Interviewer: The target is a DNA-binding transcriptional regulator with an XRE-family HTH domain, from Halobacteroidaceae.

Its sequence, possibly one domain of the protein: MLLKHRLKQLRTEKKLTQKELGDHLELTPATISFYEIGRRTPDYETLINISNYFDVSLDYLLGKTHIRNSQTAKYLKDLPSKIVNELSSEPENLNKLMQTIYVAKKNNIQIKGLVKVIESVINAIP

The starting minibinder: MTLKERVAQMSEEERERLMDRAAEYTIDFIAENGKKLSKSSLIRFLLETLEFYVSLLKREEEQ

A model of the two together, with the target as the first chain:
């Protein structure tokens, strides 16, 4: 419910047309319109792309909080997009991954080895 | 001495080498065994492994 309102609010605040937003998200203007009137719900990959573009949390987009930014959400860009896509259907798994990366970054733990492990798992998924 | 206590005594360079070795071992394990595992098992294994590695290396803050 709140997703359609928050998407429209975020788009208009940046003064973007539905076409311009669609160009940024690789979506048609019609798809953006359907999201904003509530006739269609974005999949998790699209939700994550929206959250990254506007720098807001998934919790904000889904109406669980009024706080737009989460420190953990910004680390999604540091992860291979394929694993984010594979986890997007199970939000608890994605939140767990984000929290783990946040803790690593907070403690100056080099994440290069972690990314290699993530990539090897991605390659093993059928 | 526990593994966590050993890691806490390591230099930054030693911790980096440990992390590289752990990643290589994990990668080899997945390469040999990953096709036998379901997608959900692979994802669970990934999340548990990453959480364990980070837990091992993080520095605890005093309140």
């Amino acid at each position: 419910m709140l997703l359609k309102h928050r998407l429209k609010q975020l788009r208009t605040e940046k003064k973007l047309t539905q076409k311009e937003l669609g160009d940024h998200l690789e979506l048609t203007p019609a798809t953006i319109s359907f999201y904003e009137i509530g006739r269609r719900t974005p999949d998790y990959e699209t939700l994550i792309n929206i959250s990254n573009y506007f720098d807001v949390s998934l919790d904000y987009l889904l109406g669980k909080t009024h706080i737009r930014n989460s420190q953990t959400a910004k680390y999604l860009k540091d992860l291979p997009s394929k694993i984010v896509n594979e986890l997007s259907s199970e939000p608890e798994n994605l939140n767990k991954l984000m929290q783990t990366i946040y803790v690593a970054k907070k403690n100056n733990i080099q994440i290069k080895g972690l990314v290699k492990v993530i990539e090897s798992v991605i390659n093993a998924i059928p | 001495m526990t593994l966590k206590e050993r890691v806490a005594q390591m230099s930054e360079e030693e911790r980096e080498r440990l992390m590289d070795r752990a990643a290589e071992y994990t990668i080899d394990f997945i390469a040999e065994n990953g096709k036998k595992l379901s997608k959900s098992s692979l994802i669970r294994f990934l999340l548990e492994t990453l959480e364990f590695y980070v837990s091992l290396l993080k520095r605890e803050e005093e309140q």

Designer: All structures and binding outcomes here are computed predictions, not measurements.

Interviewer: How does the binder's L42K variant stack up against the starting design?

Designer: Behind it, in predicted binding. Binder Leu42, in helix 3, rests against target Ile125. Lysine keeps that contact, and the binder even gains contacts with target Val121 and Lys96. A charge beside hydrophobic Ile125 may cost more than those return. The start remains the running best.

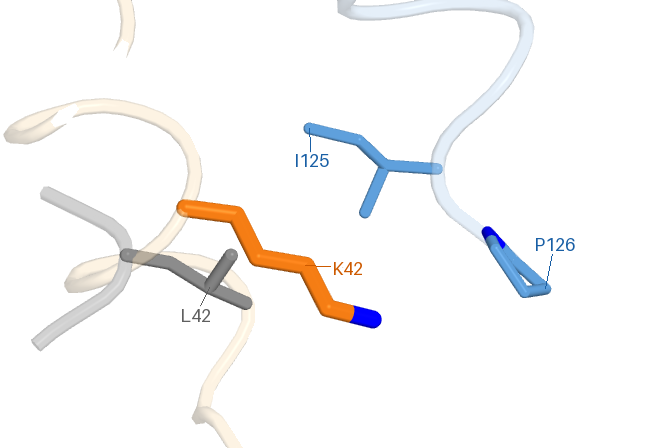
L42K near target Ile125 and Pro126, with the old side chain gray, the new one orange and target residues blue. These views use one predicted model apiece and draw its polar contacts as dashes; a bond that most other predictions lack is treated as absent in the text.

Interviewer: What happens to binding when the binder carries A23K/L42V/I43M?

Designer: It is predicted to deteriorate. Binder position 23 shifts from target Gly113 to Val117, Val42 still meets target Ile125, and Met43 reaches target Ile122 as well as Leu87. However, the salt bridge between binder Lys39 and target Glu86 disappears. That loss may contribute, though no single change can be blamed.

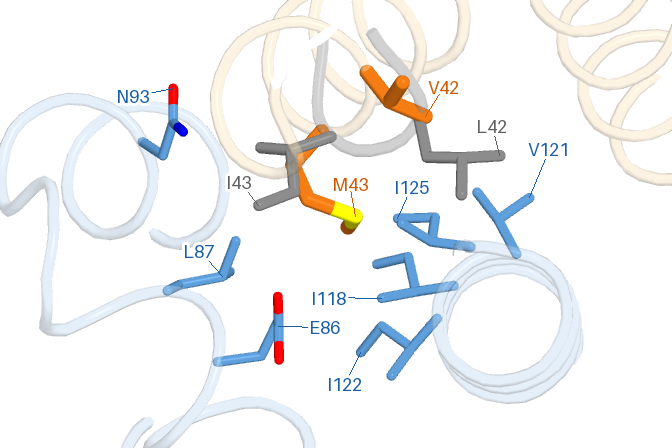
I43M and L42V with target Glu86, Leu87, Ile122 and Ile125.

Interviewer: True or false: the L57F variant and the running best bind about equally.

Designer: False; the variant is predicted to bind far worse. Binder Leu57, late in helix 3, lies against Ile109 in a target loop. With phenylalanine, no reliable bound arrangement emerges for this sequence, so there are no new contacts to explain the drop.

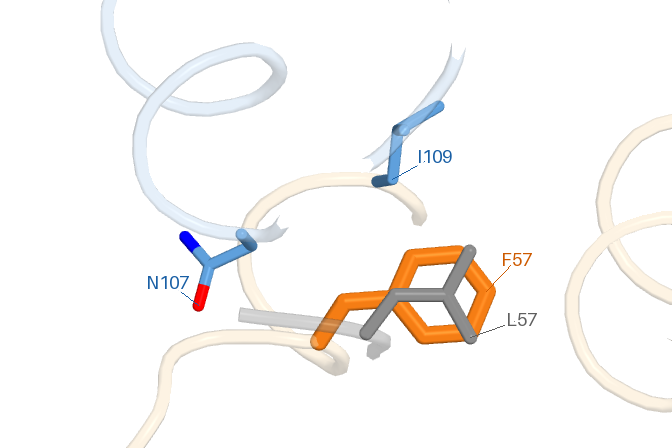
L57F beside target Asn107 and Ile109.

Interviewer: Would you tag V54W better, worse or a tie?

Designer: Worse, by a large predicted margin. Binder Val54 nestles among Thr100, Val103 and Ala104 on a target helix. Tryptophan is plausibly too bulky for that space, but the variant's placement is too uncertain to confirm a clash.

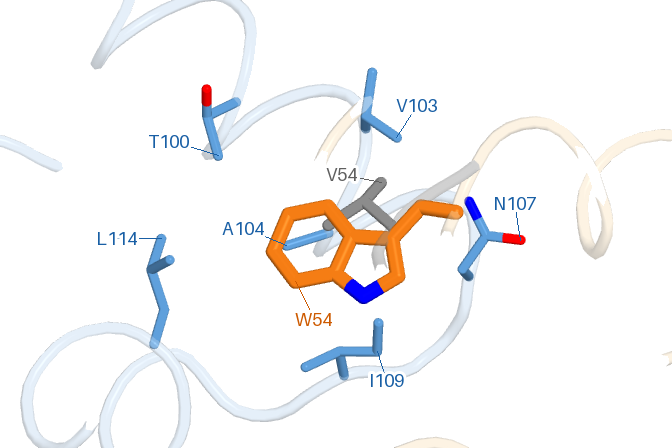
V54W among target Thr100, Val103 and Ala104.

Interviewer: Is A23M/I27H/L46E worth pursuing for binding?

Designer: No, it is expected to bind far worse. On binder helix 2, Met23 adds target Leu114 to its Gly113 contact, while His27 loses isoleucine's faint touch on target Val117 and Ser120. Binder Leu46 sits against target Val117, Ile118 and Val121, and glutamate lets go of Val121. Burying a carboxylate in that hydrophobic patch is my main suspect, although the changes come together.

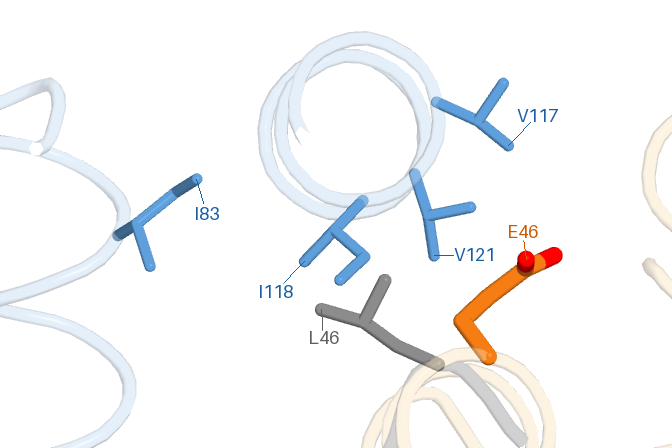
L46E with target Ile83, Val117, Ile118 and Val121.

Interviewer: How does I27V compare with the running best?

Designer: It comes out ahead in predicted binding. Binder Ile27 only grazes target Val117 and Ser120, whereas valine settles against Val117. Binder Ile43 also gains contact with target Glu86. Valine is still branched and hydrophobic but one carbon smaller, which may let helix 2 seat more snugly. This becomes the running best.

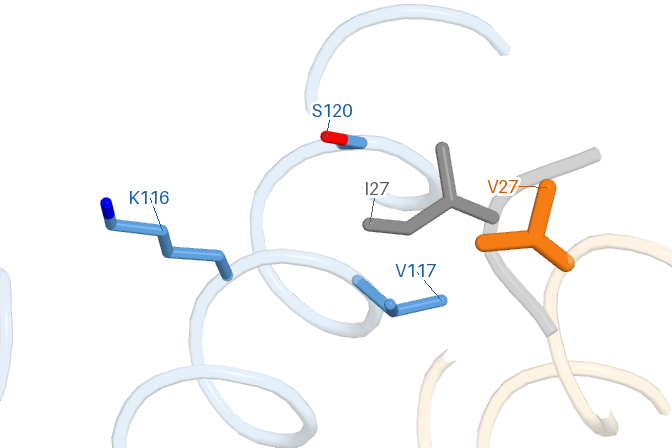
I27V facing target Lys116, Val117 and Ser120.

Interviewer: What happens to binding if E16N/M19F/I43V is added?

Designer: It deteriorates sharply in the prediction. Binder Asn16 hydrogen-bonds to the target backbone at Asn108 and Gln110, where glutamate simply leaned on Gln110. Binder Phe19 keeps target Ile109 and trades Ile111 for Gly113 and Leu114. Meanwhile, binder position 43 moves from target Glu86 and Ile122 to Leu87 and Asn93, and binder Lys39 loses hydrogen bonds to the target backbone at Ile122 and Ile125. Gains at one end may come at the other's expense.

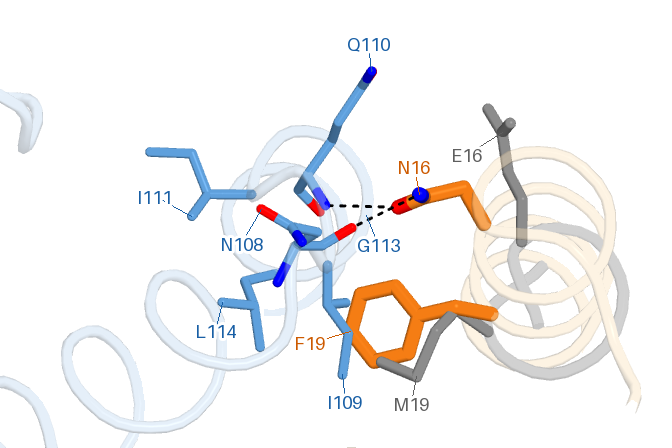
M19F and E16N near target Asn108, Ile109, Gln110 and Leu114.

Interviewer: I claim that I30V and the running best bind about equally. True or false?

Designer: True, as modelled. Binder Ile30, in helix 2, skims target Val117 and Val121, and valine rests more firmly on Val121. Either side chain seems acceptable there, and the running best keeps isoleucine.

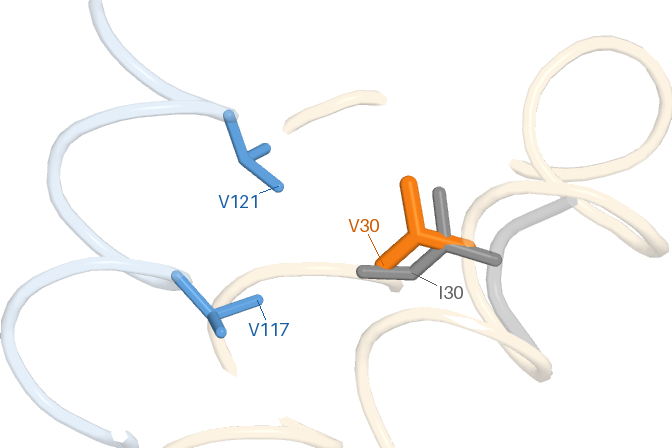
I30V beside target Val117 and Val121.

Interviewer: Better, worse or a tie for E16K/L50M/R59L?

Designer: Far worse, by prediction, with no dependable complex. In the running best, binder Glu16 touches target Gln110, binder Leu50 fits against target Thr100, Ile111 and Leu114, and binder Arg59 makes a backbone hydrogen bond to target Asn107. Replacing that central leucine with flexible methionine could loosen the fit, but I can't separate it from the two charge changes.

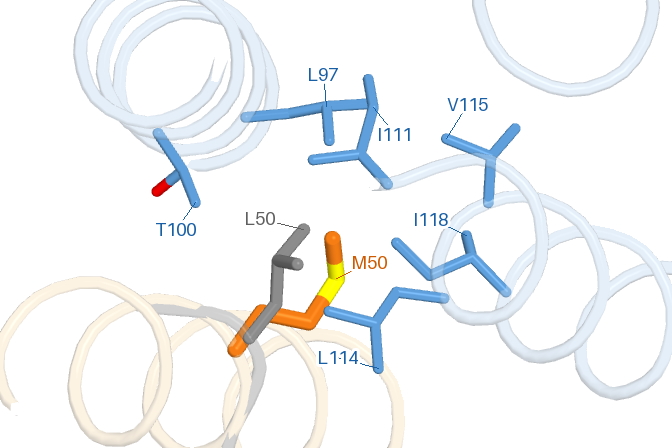
L50M among target Thr100, Ile111, Leu114 and Ile118.

Interviewer: Is A23V/Y53L/L57F worth pursuing?

Designer: Yes, it is predicted to bind better, and it becomes the running best, with I27V retained. Binder Ala23 touches target Gly113 and Leu114, while valine covers Gly113, Lys116 and Val117. Binder Tyr53 has no stable partner, but leucine finds target Leu114. Binder Phe57 keeps the contact with target Ile109. Helix 2 adjusts too: its Thr26 moves from target Leu114 to Val117, its Val27 adds target Lys116 and Ser120, and its positions 16 and 19 loosen their hold.

Interviewer: How does that square with L57F alone?

Designer: Its effect apparently depends on the surrounding sequence. The aliphatic side chains at binder positions 23, 27 and 53 may seat the helices in a way that accommodates the ring. Credit for this step belongs to the combination.

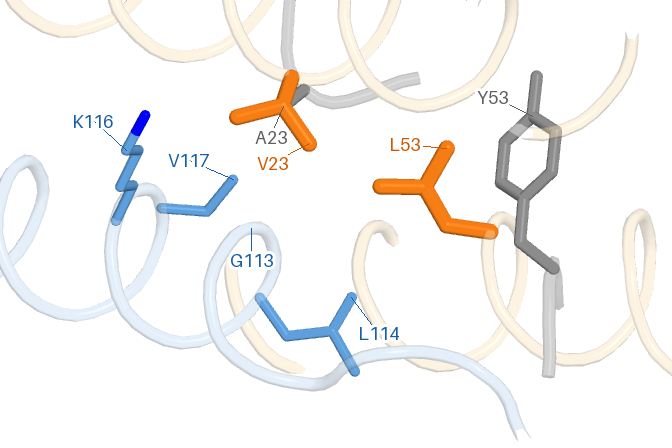
A23V and Y53L with target Gly113, Leu114, Lys116 and Val117.

Interviewer: Where does K35V/I43V/L47Y stand against the running best?

Designer: Far behind in predicted binding. Binder Val35 loses lysine's light touch on target Asn123 and Ala124, and binder Val43 still meets target Leu87. Binder Tyr47 keeps leucine's contacts with target Asn93 and Leu97, adding Leu87 and a hydrogen bond to the Asn93 backbone. Yet binder Val27 leaves target Val117, and binder Val54 leaves target Leu114. Perhaps the larger ring displaces the central packing, though I43V also appears in an earlier losing variant.

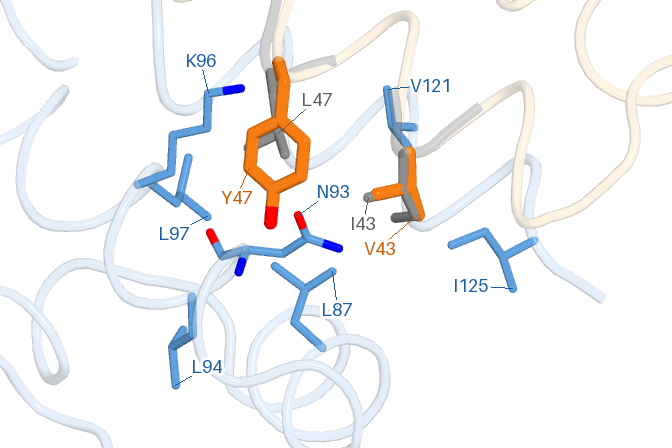
L47Y and I43V near target Leu87, Asn93 and Leu97.

Interviewer: What does M19F/T26K/I30V do to binding?

Designer: It is expected to stay level. Binder Met19 hardly reaches target Ile109, whereas phenylalanine spreads over Ile109, Gln110, Gly113 and Leu114, and binder Asp20 gains a hydrogen bond to target Gln110. But binder Lys26 only brushes target Val117, where threonine sat firmly, and binder Val23 loses it too. Position 30 keeps target Ser120 and Val121. Gains and losses may cancel, and the running best stands.

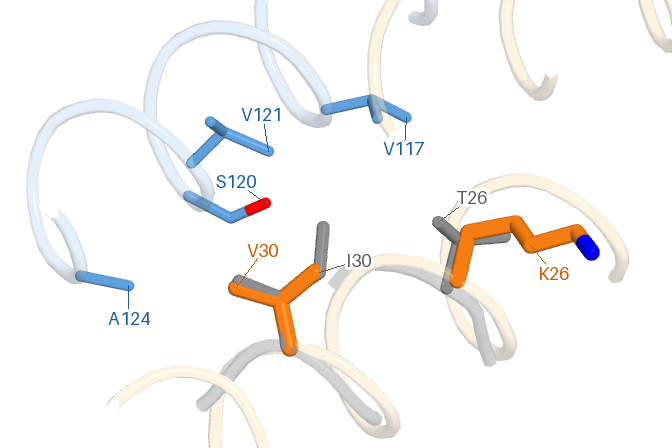
I30V and T26K with target Val117, Ser120 and Val121.

Interviewer: True or false: M19I/L50A/R59Y binds about as well as the running best.

Designer: False; its computed binding is far worse, and it has no trustworthy placement. Binder Met19 and Arg59 make only glancing contact with target Ile109 and Asn107, respectively, while binder Leu50 presses against target Leu114, Val117 and Ile118. Alanine would probably leave a hollow in that hydrophobic centre, although the other changes may contribute.

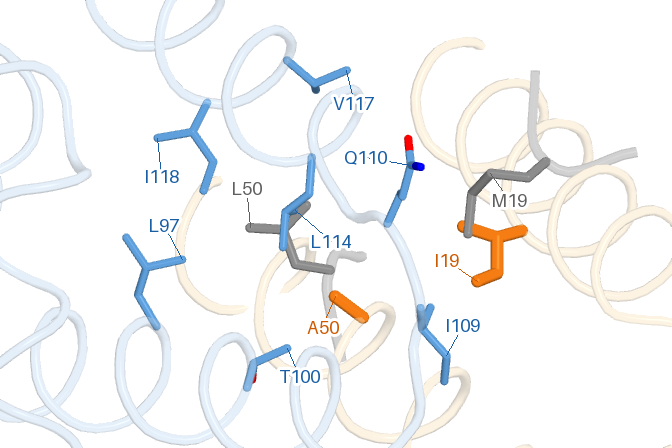
L50A and M19I with target Ile109, Leu114, Val117 and Ile118.

Interviewer: Which tag fits E51Q: better, worse or tie?

Designer: A predicted tie. Binder Glu51, in helix 3, lightly touches target Lys96 and Thr100, and glutamine just grazes Thr100. The negative charge seems to contribute little despite the nearby lysine. Glu51 stays.

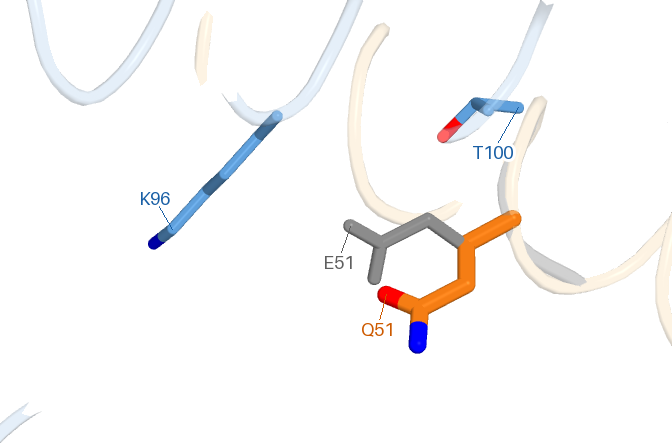
E51Q beside target Lys96 and Thr100.

Interviewer: Is V27D/L47N/F57I worth taking further?

Designer: No, it is predicted to bind far worse, and no convincing complex forms. In the running best, binder Val27 lies against target Lys116, Val117 and Ser120, Leu47 against target Asn93 and Leu97, and Phe57 against target Ile109. Aspartate and asparagine are costly to strip of water and would probably cover those surfaces poorly, but each change's share is unknown.

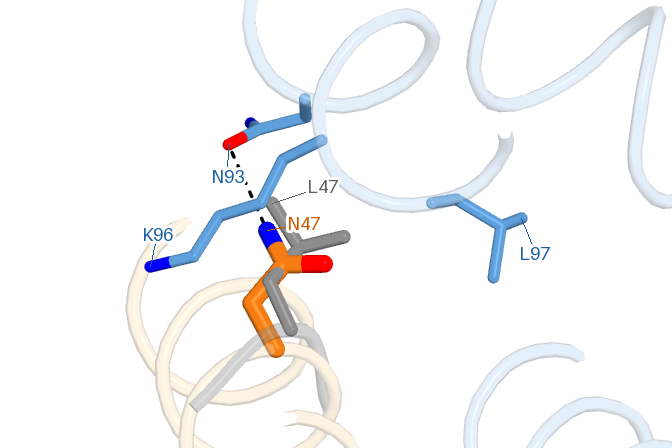
L47N near target Asn93, Lys96 and Leu97.

Interviewer: How does K35P/S41A/L56V stack up?

Designer: Roughly level in the prediction, so it isn't carried forward. Binder Lys35 skims target Asn123 and Ala124, and proline skims only Ala124. Binder positions 41 and 56 have no lasting target contact before or after, which probably explains their tolerance.

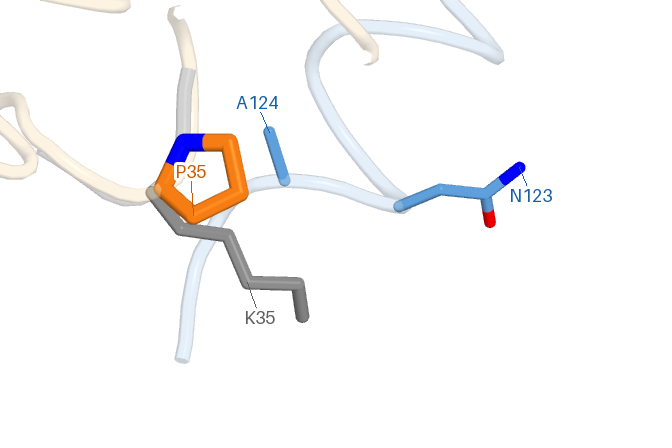
K35P beside target Asn123 and Ala124.

Interviewer: Which design is best overall?

Designer: The one carrying A23V/I27V/Y53L/L57F. It is predicted to bind far better than the start, with a confidently modelled interface.

Its sequence: MTLKERVAQMSEEERERLMDRAVEYTVDFIAENGKKLSKSSLIRFLLETLEFLVSLFKREEEQ

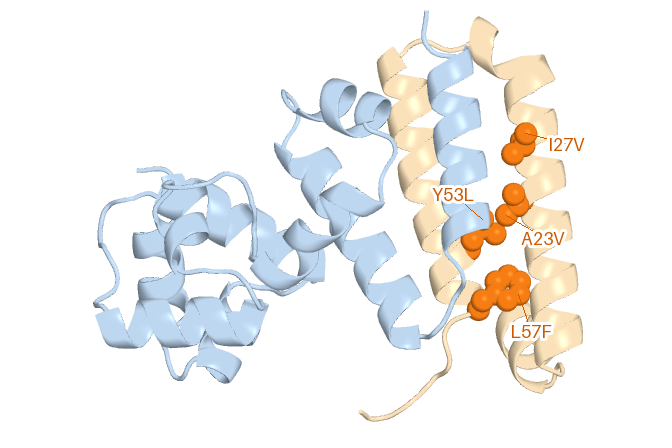
The whole final complex, with the target pale blue, the binder pale orange and side chains that differ from the start as orange spheres.

Interviewer: What does this target want from a binder?

Designer: The predictions favor closely fitted hydrophobic side chains along target Leu114, Val117, Ile118 and Val121. Binder helix 3 supplies Leu46, Leu50 and Leu53, with compact Val54 against target Thr100, Val103 and Ala104. Helix 2 flanks them with Val23, Thr26, Val27 and either isoleucine or valine at 30. Of the retained changes, only I27V shows a predicted benefit on its own.

Around that centre, the models favor aliphatic residues at binder positions 42, 43 and 47, facing target Ile125, Leu87 and Leu97, and binder Lys39 paired with target Glu86. Binder position 57 covers target Ile109 with a hydrophobic side chain, though phenylalanine is favored only alongside the other retained changes. Binder positions 35, 41, 51 and 56 appear to allow some variation.

The predictions argue against lysine at binder position 42 and tryptophan at 54. Less directly, since the evidence comes from combined changes, they discourage charge at 27 or 46 and replacing Ile43, Leu47 or Leu50. They favor preserving the central fit over collecting extra contacts at its edges.